# Designing a nanobody against a BlaI/MecI family repressor

The target is a BlaI/MecI family transcriptional repressor from the Bacteroidota/Chlorobiota group.

Target sequence, possibly a single domain: MSKQPLPKPTEAELEILQVLWQHGPSTVRFVNDELNRRREVGYTTALKLLQLMLDKGLVLRDDDSKTHVYRAAVREEETQGLLLDRFVDAAFGGSAMKLVMQALGNRRTSREELAQIRRLLNDIEIQNDTTSPSTDDAR

Starting nanobody, numbered sequentially along the chain: DVQLVESGGGLVQPGGSLRLSCAASESISSFNPMAWYRQGPGEQRELVAVIGSDGLANYADSVKGRFTISRDNAKNMVYLLMSNLRPEDTAVYYCNRILFSPWGQGTQVTVSS

Backbone model:
């Protein structure tokens, strides 16, 4: 089965998705204004990006009014998970352990953050026990 | 992990109509959006239509006004109603999610006089 390219958000497209995930359905002007809080972006550039994203299916546009309103078509958590998986594959050979070790390296981590990480690990352990009778994990 | 199975393709004359169906193995209410793609002979796969969970739909310019995407979350179905078909609509049609999932087998649509 040959694989086909999937639409991947570029850095610029991801910036726009973050605006739409945070603020909900938005006009081009609103998106442009939010982008300009971080870096200079021309209105025409933001419009062109939103049109390209519409063609890729990354956003949806509501055409029922005179002013076009865009919203993210893709969900934030799923998109972030995909990007993380690809990053872990490319940079860490698919090893979540190597990623975690690198992220926690010499950086100081507060007691509260450590508690949150422990809760996450406990939740993952429970999920593995309840969602799949996996025989491929050596723990 | 969701399996999507396309059906409803066939041979049709120009100007004719077909309705494609996409059956999901799990609830599609957790998927936002759902989409139809097509791949013609020797061409790259292209997005044809996309529909969000609330029913808002967008279409490629080449099919706007002729195709209608819809979803029935209770039945785990996505549909593509194709009207006024043209020879250039000949392709294998695929249902999928944006960004994720392996492709299914697709369903062949052939528009020929």

Every structure and every verdict on binding here comes from computation, and none from experiment.

## Binder CDR3 and CDR2

What happens when the binder's CDR3 takes the change L99E?

The change is computed to be unfavorable. Binder L99 lies against target P9, L58, V74, T79 and L82, a largely nonpolar patch. With glutamate there, the nanobody has no reliably predicted placement on the target. A carboxylate is costly to pull out of water, and this patch probably offers little in return. The starting sequence remains the working design.

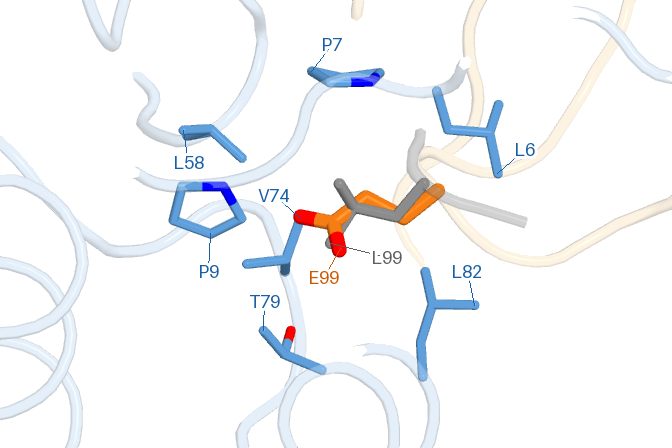
Binder change L99E beside target P9, L58, V74, T79 and L82, with the old side chain gray, the new one orange and target residues blue. Only one of the repeated predictions is pictured each time, with dashes for its possible hydrogen bonds; the discussion ignores those that don't recur across predictions.

How does G52A, in the binder's CDR2, compare with the start?

This design is computed to be favorable, and it becomes the working design. The glycine only grazes target L60, while the alanine brushes both L60 and R71. Such light contacts explain little by themselves. The added methyl group may fill a small gap, or alanine's more restricted backbone may steady the loop.

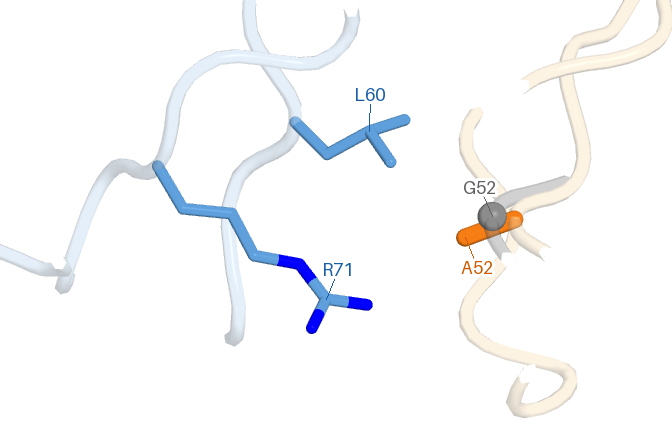
Binder change G52A with target L60 and R71.

With A52 in place, what does the binder change L99I do?

The computed effect is unfavorable, so leucine stays. In the working design, binder L99 touches target P9, L58, V74 and L82. Isoleucine keeps V74 and meets T79 but loses the rest, and binder S101 comes away from target L6. The two side chains have the same size and similar greasiness, but isoleucine branches closer to the backbone. Shape therefore seems to matter here along with nonpolar character.

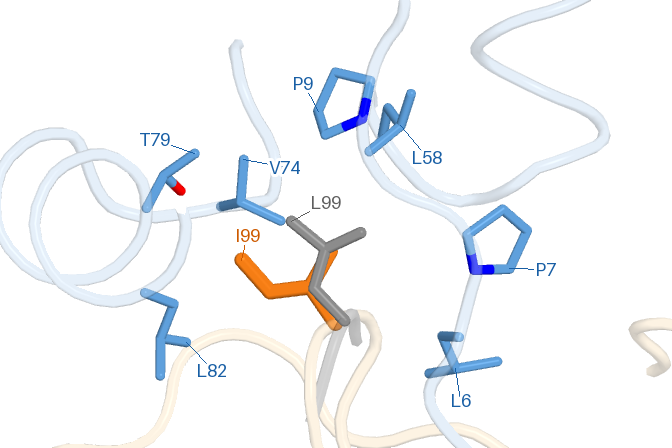
Binder change L99I among target P9, L58, V74, T79 and L82.

How does the nanobody respond to L56Y in CDR2?

Tyrosine is computed to be unfavorable and is not kept. Binder L56 rests on target D62 and R71, whereas Y56 leans on target L60 and hydrogen bonds to the backbone of R61. Elsewhere, binder K64 gains a salt bridge to target D63, and binder F100 loses touch with target E78. The new polar contacts apparently fail to repay the lost packing, perhaps because they compete with water.

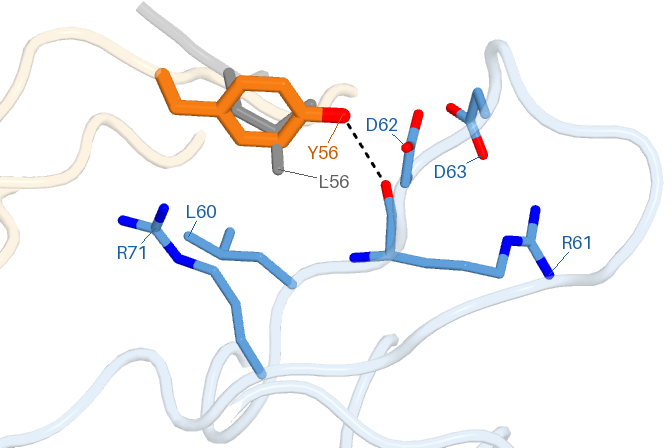
Binder change L56Y near target L60, R61, D62, D63 and R71.

## Around binder I98 and the neighboring loops

What follows from making I98K and S101N together in the binder's CDR3?

The pair is computed to be strongly unfavorable, and the working design stands. Binder I98 sits against target G57 and V74, and binder S101 against target L6. After the changes, no dependable binding arrangement emerges. A charged lysine on a nonpolar surface is a plausible cause, but its effect cannot be separated from that of the asparagine.

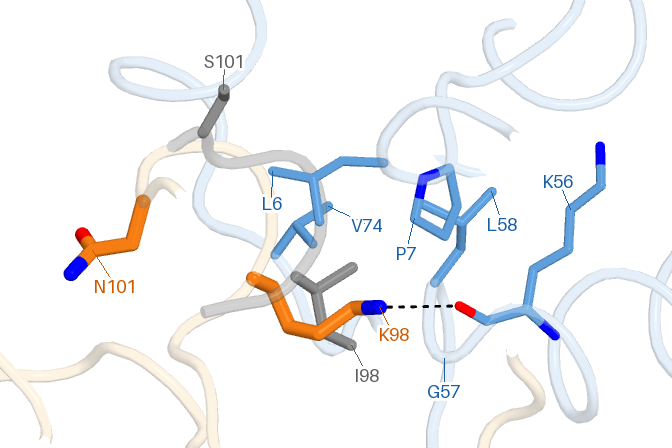
Binder changes I98K and S101N near target L6, G57 and V74.

How does a design carrying R97Y and I98Q in CDR3 fare?

It comes out as unfavorable in the computation, and neither change is carried forward. Binder R97 forms a salt bridge with target E78, while tyrosine finds no consistent partner. Binder Q98 still touches target V74 but gives up G57. Binder Y37 picks up target L6, although binder F100 and S101 lose their contacts with target E78 and L6, respectively. The missing charge pair, the more polar residue at 98, or both could be responsible.

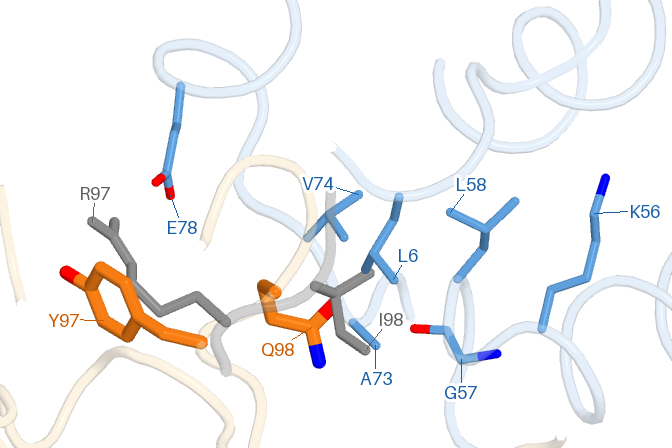
Binder changes R97Y and I98Q near target G57, V74 and E78.

What is the result of pairing P33V in the binder's CDR1 with D54R in its CDR2?

This combination is computed to be highly unfavorable and is set aside. Binder P33 lies on target A73, and binder D54 makes a salt bridge with target R71. The variant cannot be placed with confidence. Arginine at 54 would turn an attraction into a meeting of positive charges, which is a likely explanation, though the valine may also contribute.

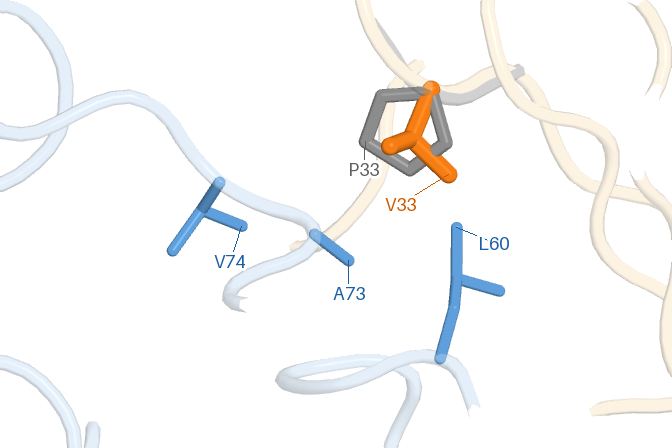
Binder change P33V, laid onto the earlier design's pose, with target L60, A73 and V74.

What does I98L do on its own in the binder's CDR3?

An unfavorable result is computed, so isoleucine is retained. Binder I98 spans target G57 and V74, but leucine reaches only G57, and binder S101 again loses target L6. As at position 99, exchanging one isomer for the other costs packing, although the preference is reversed. Each site appears to suit a particular branching pattern.

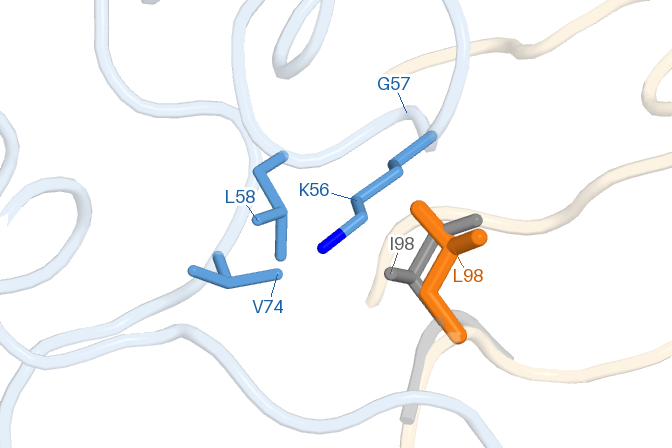
Binder change I98L with target G57, L58 and V74.

## Binder CDR1 and its partners in CDR3

Where does the combination of binder changes N32T and L99A lead?

It is computed to be unfavorable, leaving the working design as it is. Binder N32 skims target R75, and threonine skims target E78 instead. Binder A99 holds none of leucine's contacts with target P9, L58, V74 and L82. The nanobody also shifts on the target, and binder S101 parts from target L6. Alanine is probably too short for the nonpolar patch, but this design does not isolate it.

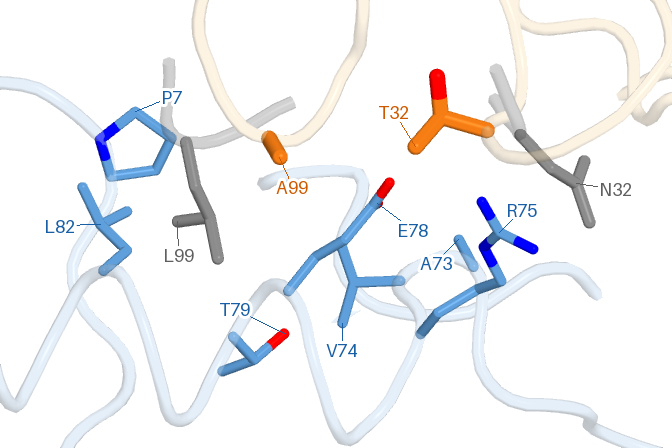
Binder changes N32T and L99A near target V74, R75, E78 and L82.

What comes of N32V and P33A, side by side in the binder's CDR1?

Together they are computed to be favorable, and both join A52 in the working design. Where binder N32 only brushes target R75, valine settles against A73 and R75. Binder A33 keeps the contact that proline makes with target A73. Valine may suit the target's alanine and the hydrocarbon stem of its arginine, while removing proline may let the loop adjust. Neither change can be credited alone. Binder S101 loses target L6 here too, so that contact seems dispensable.

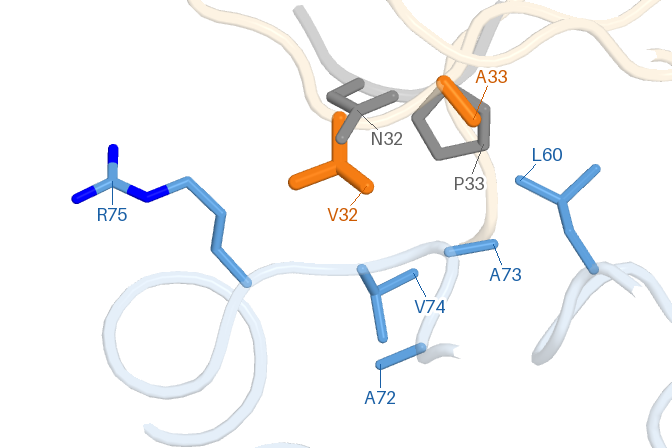
Binder changes N32V and P33A with target A73, V74 and R75.

Starting from this working design, what is the effect of binder changes N58D and L99Y?

The computed outcome is very unfavorable, and both are dropped. Binder N58, in CDR2, lies against target L54 and L60 and hydrogen bonds to the backbone of R61. Binder L99 now touches target P9, L58 and V74, with a backbone hydrogen bond to R86. The variant yields no trustworthy complex. Aspartate would bring charge next to leucines and remove a hydrogen bond donor, while tyrosine may fit poorly in leucine's place. Either could account for the result.

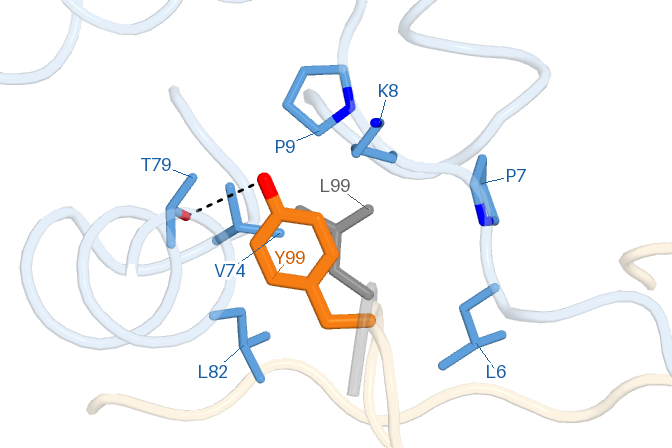
Binder change L99Y near target P9, V74, T79 and L82.

How does V32L in the binder's CDR1 compare?

It is computed to be roughly neutral, so the working design keeps valine. Leucine preserves the contacts with target A73 and R75 and adds V74, while binder S30 gains a backbone hydrogen bond to target R75. The position evidently has room for a larger nonpolar side chain, but these extra contacts bring no clear gain in predicted binding.

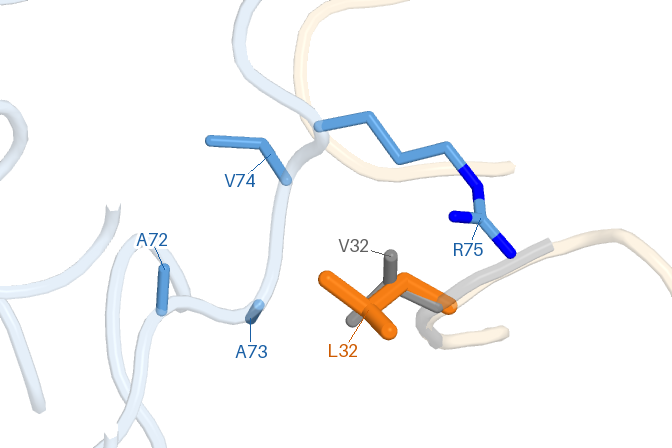
Binder change V32L with target A73, V74 and R75.

What if the binder takes V32L together with R97D?

This design is computed to be unfavorable and is not adopted. Binder L32 and S30 make the same contacts as with V32L alone, and binder F100 gains target V74 and T79. However, the salt bridge from binder R97 to target E78 disappears, and aspartate makes no lasting contact. Because V32L alone is neutral, R97D is the likely cause. Both replacements tried at 97 remove the positive charge that complements the target's glutamate.

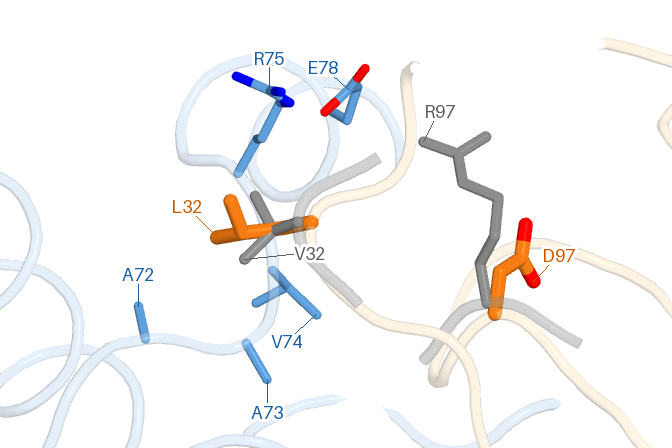
Binder changes V32L and R97D with target A73, V74, R75 and E78.

## Around target R71 and A73

What does D54L do as a lone change in the binder's CDR2?

Leucine here is computed to be strongly unfavorable, so aspartate stays. Binder D54 pairs with target R71, which leucine cannot do, and the prediction no longer settles on a credible complex. With nothing else changed, this design isolates position 54. It suggests that losing the salt bridge is damaging even without the like charge introduced by D54R.

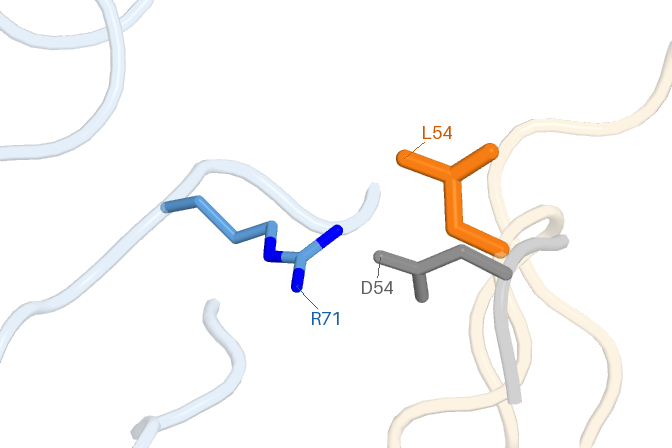
Binder change D54L, laid onto the earlier design's pose, beside target R71.

How do the binder changes V32M and D54W fare together?

A large unfavorable effect is computed, and the working design is unchanged. Binder V32 ordinarily lies on target A73 and R75, with binder D54 paired to target R71, but this variant has no convincing position on the target. Tryptophan can stack against arginine, yet it supplies no negative charge. Given D54L, the missing aspartate could be explanation enough, and methionine's own effect remains unknown.

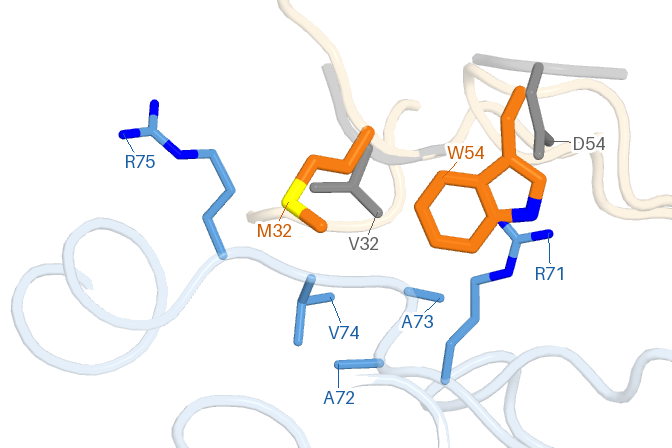
Binder changes V32M and D54W, laid onto the earlier design's pose, near target R71, A73 and R75.

What happens with A33L in the binder's CDR1 and L99F in its CDR3?

The two are computed to be highly unfavorable together, and neither is kept. Binder A33 touches target A73, while binder L99 lies on target P9, L58 and V74 and hydrogen bonds through its backbone to R86. No reliable arrangement is found for the variant. Both replacements are nonpolar but bulkier, so crowding at either site is a reasonable guess.

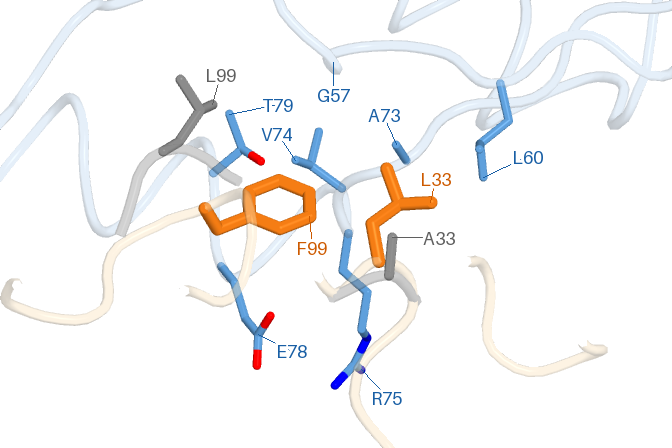
Binder changes A33L and L99F, laid onto the earlier design's pose, near target A73, V74 and T79.

## What this target wants from a binder

The best design overall carries N32V, P33A and G52A. Its predicted binding is much more favorable than that of the start, and its modelled interface is moderately confident.

Final nanobody sequence: DVQLVESGGGLVQPGGSLRLSCAASESISSFVAMAWYRQGPGEQRELVAVIASDGLANYADSVKGRFTISRDNAKNMVYLLMSNLRPEDTAVYYCNRILFSPWGQGTQVTVSS

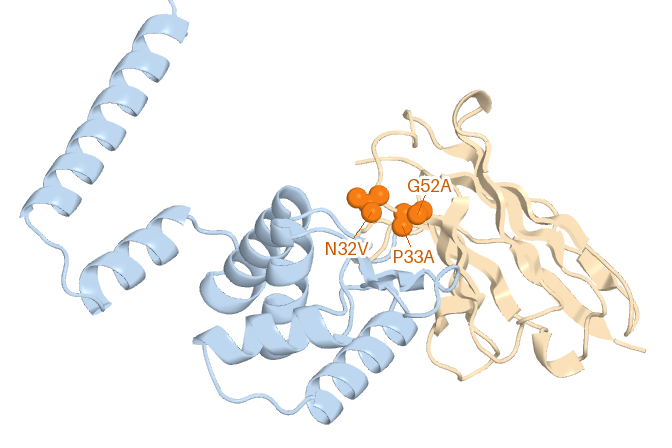
The whole final complex, with the target pale blue, the binder pale orange and the side chains that differ from the start as orange spheres.

The predictions favor closely fitted nonpolar side chains in CDR3: binder I98 against target G57, L58 and V74, and binder L99 against target P9, L58 and V74. They also favor complementary charges, with binder D54 facing target R71 and binder R97 facing target E78. The evidence is most direct for D54.

In CDR1, the predictions favor valine or leucine at 32 alongside alanine at 33, against target A73 and R75. In CDR2, they prefer alanine to glycine at 52 and leucine to tyrosine at 56. Binder N58 contributes packing and a hydrogen bond to the backbone of target R61, though it is never changed alone.

The computed results argue against removing either salt bridge, putting charge into the nonpolar patch, or treating leucine and isoleucine as interchangeable. Aromatic residues at 99 and larger residues at 33 also look risky, although they appear only in combinations.